The binder covers a broad surface of the molecular chaperone TorD, running from a pair of N-terminal helices with acidic edges, across a hydrophobic patch, to a loop with exposed backbone. A small beta sheet lies over the helices and the patch, while the binder's C-terminal tail follows the loop.

Target sequence: MLPNNITPDKLRLFAGLLASPSKDSLEVLIELAAENPWLQPAVAELKAMALDRWQGEHTYLFINGHPKTCCPPFQSVYRHGVMNGAICEDIEQFYQSIGLETIDGLPPDYLGVLLECAAYLAEQQPFEVMQWEQLWQNHIVPWVPRFAEDLQSHSELILYQQLGVKLKELF

Starting binder: MDKAEFRFVVVEYKGDDGKIKKEARFMLRKNGKIKLFPMNSKKEKSFTIDEDNKDVKIKPILKPIN

All structures here are computer models, and the effects on binding are predicted from them, not measured. Each mutant is made from the current lead, initially the starting binder, and compared with it. Mutations always refer to the binder.

## Mutant 1

A24V+K42R+I65V is predicted to bind more weakly. In the tail, valine 65 keeps the backbone hydrogen bond to target G99 but no longer reaches target Q96, which may contribute. Valine 24 meets target L106 just as alanine did, and arginine 42 finds no steady partner.

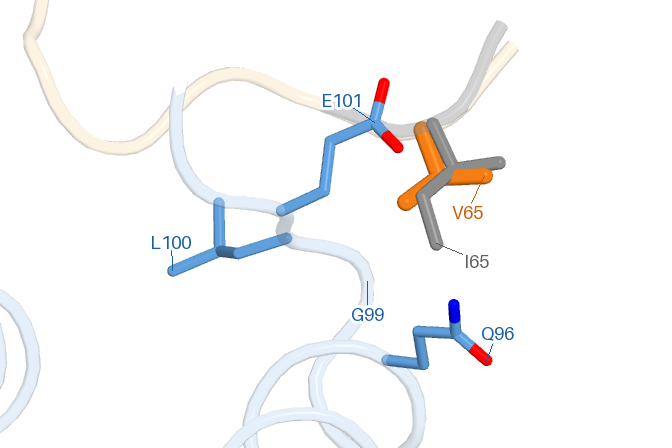
I65V is shown with the old side chain in gray, the new one in orange, and target Q96, G99, L100 and E101 in blue. Each close-up shows one of several predicted models, with close polar atoms joined by dashes; only those that persist from model to model count as bonds in the text.

## Mutant 2

With M39I+N66Q, the modelled interface improves. Loop residue 39 keeps target Y110 and gives up target L106, while binder S46 gains a hydrogen bond to target S22. Residue 66 has no steady contact either way. Branched isoleucine may steady the loop, but the contacts offer no clear explanation. This becomes the current lead.

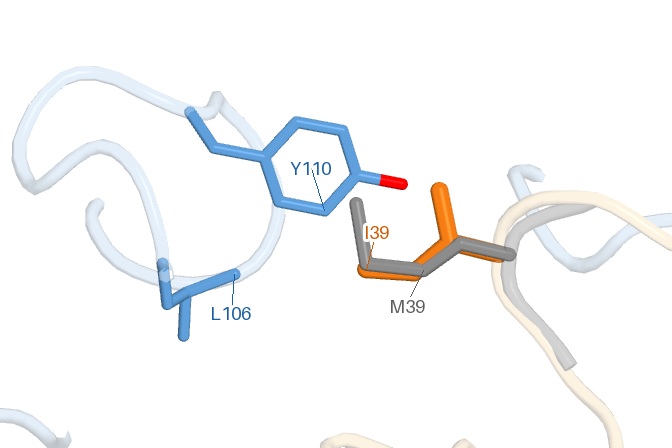
M39I is shown beside target L106 and Y110.

## Mutant 3

F8S+K63P is expected to reduce affinity. On the first strand, binder F8 lies across the patch formed by target L106, Y110, G112 and V113. Serine trades that coverage for a side-chain hydrogen bond to target E116. Proline 63 preserves the backbone bond to target E101 but removes the salt bridge. Either change could contribute.

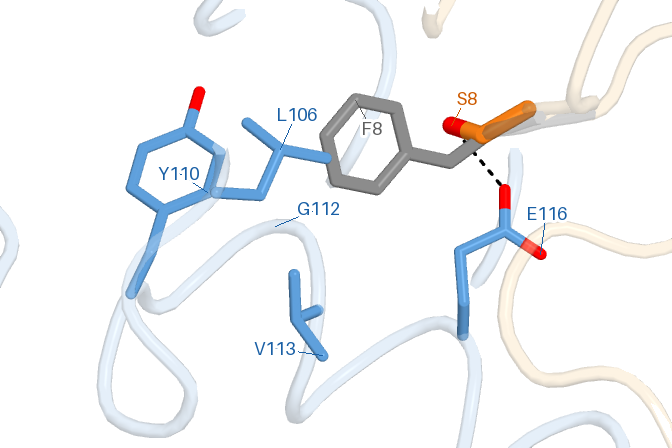
F8S is shown with target L106, Y110, G112, V113 and E116.

## Mutant 4

F6V+A24N+I61R is predicted to impair binding severely. The binder cannot be placed reliably, so only the old contacts guide us: binder F6 rests against target R12 and G16, and binder A24 and I61 both touch target L106. Bringing an amide and a charge to that leucine is plausibly costly.

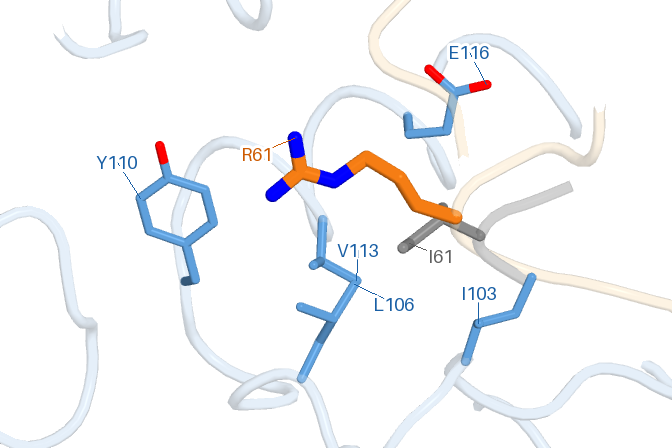
I61R is shown near target I103, L106, Y110, V113 and E116.

## Mutant 5

The modelled interface deteriorates with F8Q+F26W+I65N. Glutamine 8 leaves the hydrophobic patch. On the second strand, tryptophan 26 hydrogen-bonds to the backbone of target G16 but shifts from target A15, L18 and Y110 toward S25 and V28, perhaps because the larger ring fits poorly. Asparagine 65 loses target Q96.

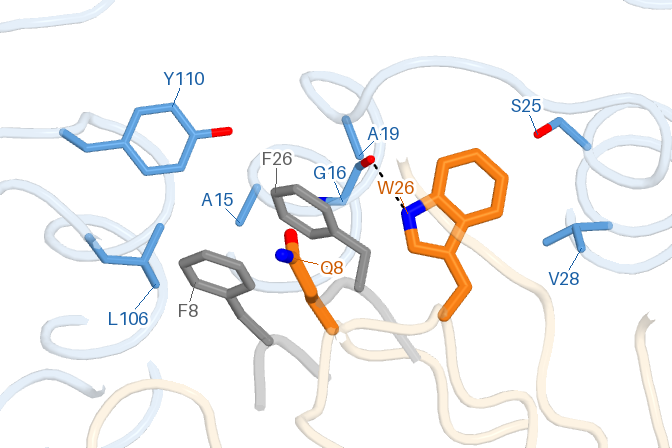
F26W and F8Q are shown with target G16, A19, S25, V28, L106 and Y110.

## Mutant 6

F26I+F37V is predicted to weaken binding. Isoleucine 26 retains only target G16 and A19. On the third strand, binder F37 covers target D24, S25 and V28, whereas valine merely grazes that area. Shrinking both rings together probably leaves this side underfilled.

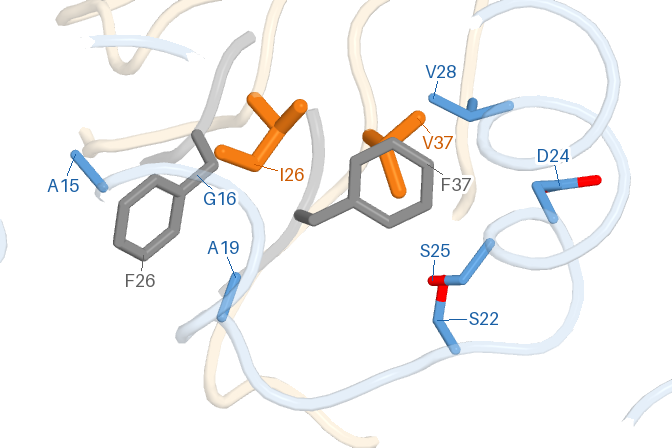
F26I and F37V are shown against target G16, A19, D24, S25 and V28.

## Mutant 7

A large drop in affinity is expected for K3R+R7K+A24L. Both charges are conserved, yet residue 3 loses its salt bridge to target D9, and residue 7 its bridge to target E116. Binder F8 also loses its backbone bond to that glutamate, while leucine 24 still touches only target L106. Charge alone apparently does not preserve the geometry.

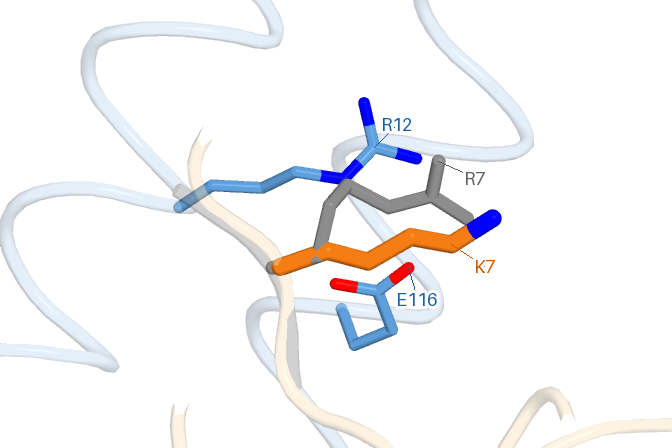
R7K is shown with target R12 and E116.

## Mutant 8

F37H+K63G is predicted to bind much more weakly. Histidine 37 keeps target D24 and V28 but loses S25. Glycine 63 retains only the backbone bond to target E101. A more polar ring and a more flexible tail could each carry a cost.

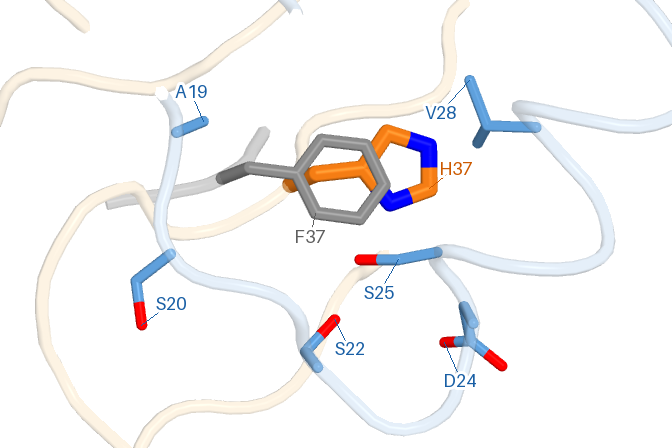
F37H is shown near target A19, S22, D24, S25 and V28.

## Mutant 9

F6A+F8S+F37V leaves predicted binding about the same, and is not carried forward. Alanine 6 makes only glancing contact, serine 8 again hydrogen-bonds to target E116, and valine 37 keeps target D24. Binder F26 shifts toward target V28 and L32, which may compensate, but the contacts do not really explain why losing three rings is tolerated.

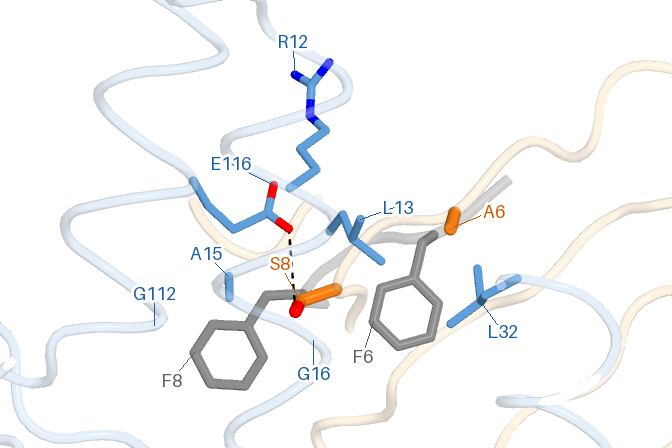
F8S and F6A are shown with target R12, G16, L32, G112 and E116.

## Mutant 10

With F26W+F37T+P64I, the modelled interface deteriorates sharply. Tryptophan 26 again leaves target Y110 for V28, threonine 37 scarcely reaches the surface, and residue 64 remains peripheral. Backbone bonds from binder F8 to target E116 and binder P38 to target S20 disappear, suggesting that the sheet sits less well.

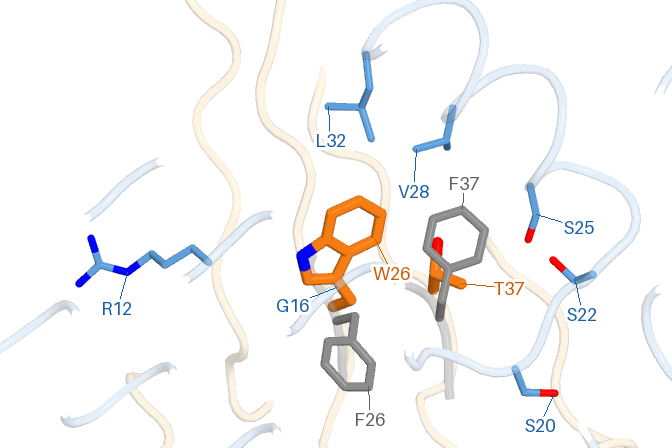
F26W and F37T are shown with target G16, S20, S22, S25 and V28.

## Mutant 11

K35S+I39F+K42E is expected to lower affinity. Phenylalanine 39 adds contact with target L106, and glutamate 42 settles against target T59. Serine 35, however, gives up both the salt bridge to target D24 and contact with target V28. Making the binder more negative may also suit this acidic target poorly.

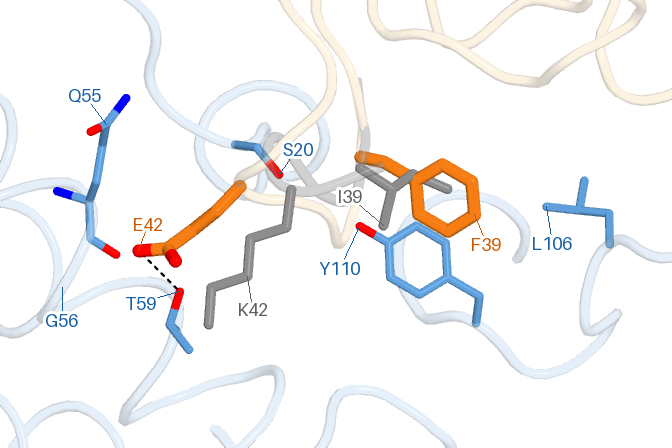
I39F and K42E are shown with target T59, L106 and Y110.

## Mutant 12

R7L+F37N+I65M is predicted to impair binding greatly. Leucine 7 cannot form the salt bridge to target E116, and asparagine 37 only brushes the helix that phenylalanine covered. Methionine 65 preserves isoleucine's contacts, so the other two mutations look the likelier causes.

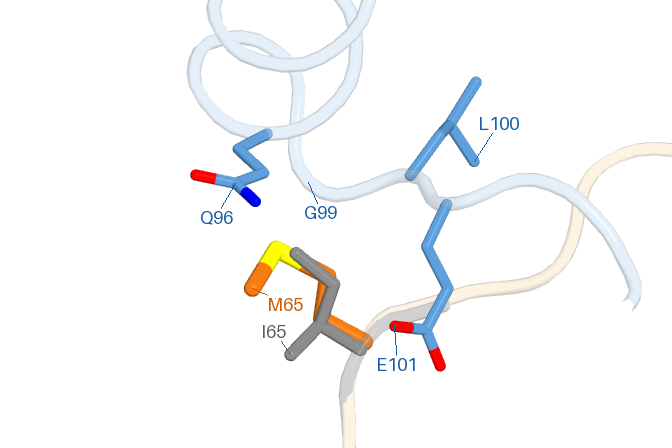
I65M is shown beside target Q96, G99, L100 and E101.

## Mutant 13

Weaker binding is predicted for K30L+L62H. Leucine 30 lies against target E31 but offers it no countercharge. In the tail, histidine 62 occupies leucine's pocket, lined by target Y95, L100, T102, V113 and C117. The neighbours are unchanged, so the cost may lie in burying a polar ring among largely nonpolar groups.

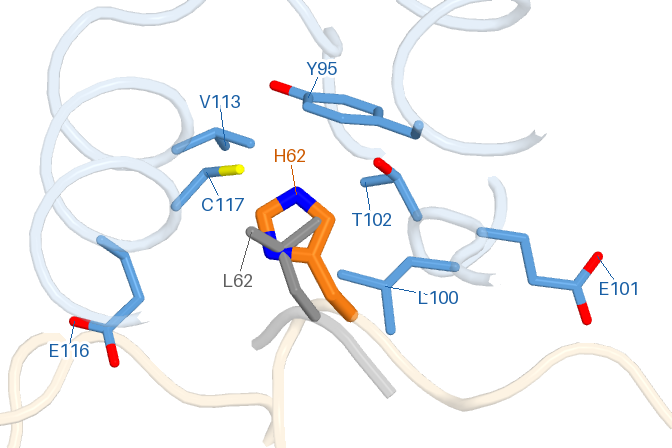
L62H is shown among target Y95, L100, T102, V113 and C117.

## Mutant 14

K42D+I61M+K63P is expected to reduce affinity substantially. Aspartate 42 makes no lasting contact, methionine 61 exchanges target E116 for V113, and proline 63 drops the salt bridge to target E101. Binder F8 loses target V113 and binder A24 loses target L106, though these shifts hardly explain so large an effect.

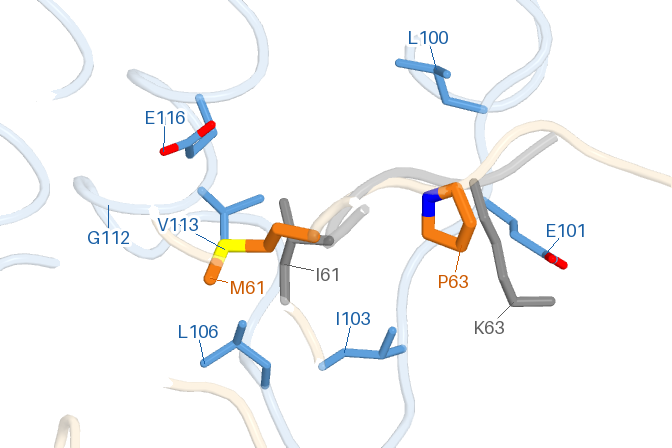
I61M and K63P are shown with target E101, L106, V113 and E116.

## Mutant 15

L28Y+F37L+K63P is predicted to bind more tightly. On the second strand, leucine 28 touched only target V28; tyrosine also reaches target E31 and L32 and hydrogen-bonds to the glutamate. Leucine 37 moves onto target A19, and proline 63 keeps the backbone bond to target E101. Tyrosine plausibly suits this partly greasy, partly acidic helix face, although its effect is not isolated. All three mutations enter the current lead.

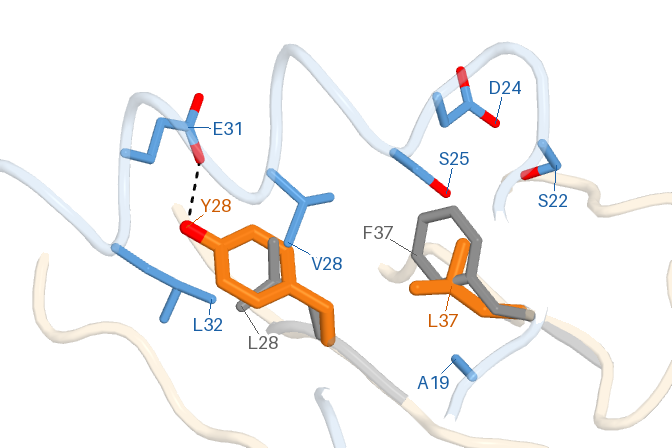
F37L and L28Y are shown with target A19, V28, E31 and L32.

## Mutant 16

The modelled interface deteriorates markedly with L37V+T48V+I65K. Valine 37 loses target A19, while residue 48 stays at the fringe near target D24. Lysine 65 holds on to target G99 but releases Q96, L100 and E101. New salt bridges from binder K30 and K35 apparently cannot offset the lost packing.

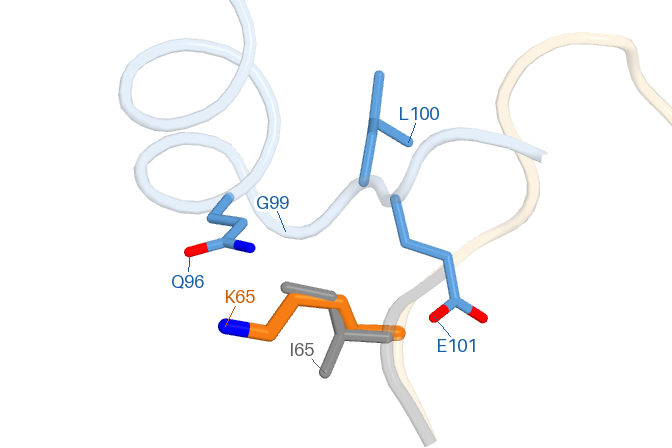
I65K is shown with target Q96, G99, L100 and E101.

## Mutant 17

Predicted affinity is essentially unchanged by F26M+I61L+P63Y, so the current lead stays. Methionine 26 keeps only target G16, whereas leucine 61 adds target V113 and tyrosine 63 adds target T102. Gains along the tail may balance the loss under the sheet.

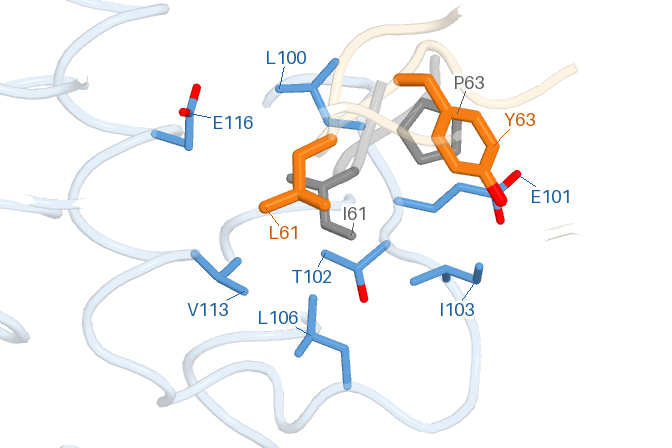
I61L and P63Y are shown with target E101, T102, L106, V113 and E116.

## The resulting binder

The best design is mutant 15, carrying L28Y+F37L+M39I+K63P+N66Q relative to the start. Its interface is modelled with confidence, and it is predicted to bind far more tightly than the starting binder.

Final sequence: MDKAEFRFVVVEYKGDDGKIKKEARFMYRKNGKIKLLPINSKKEKSFTIDEDNKDVKIKPILPPIQ

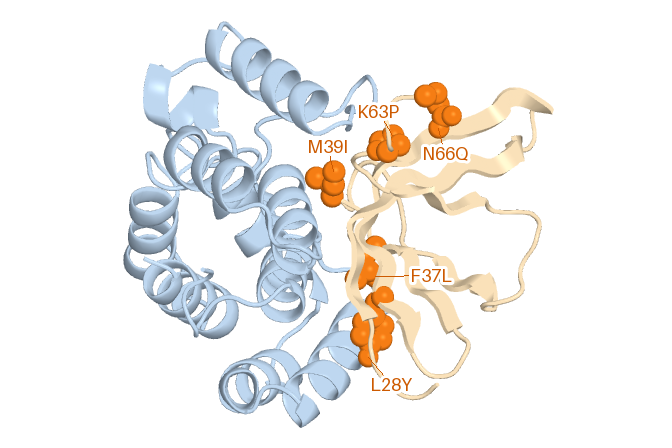
The final complex is shown with TorD in pale blue, the binder in pale orange, and side chains that differ from the start as orange spheres.

## What TorD wants from a binder

Because mutations always came in groups, preferences at single positions are inferences. The predictions favor a nonpolar sheet face, with binder F8 and I39 around target Y110, binder F26 and L37 around target A19, and binder Y28 reaching target E31. Rings are not always required: those at 6 and 8, or at 26, can be lost in some combinations with little predicted change.

In the tail, the models favor aliphatic side chains at 61, 62 and 65, with backbone hydrogen bonds to target G99 and E101. Position 63 can do without its salt bridge. On the first strand, they favor keeping binder R7 and the backbone bond from residue 8 to target E116.

The predictions argue against polar residues at binder positions 37, 62 and 65, tryptophan at 26, larger replacements for alanine at 24, and acidic residues at 42, all of which appear only in mutants expected to bind more weakly.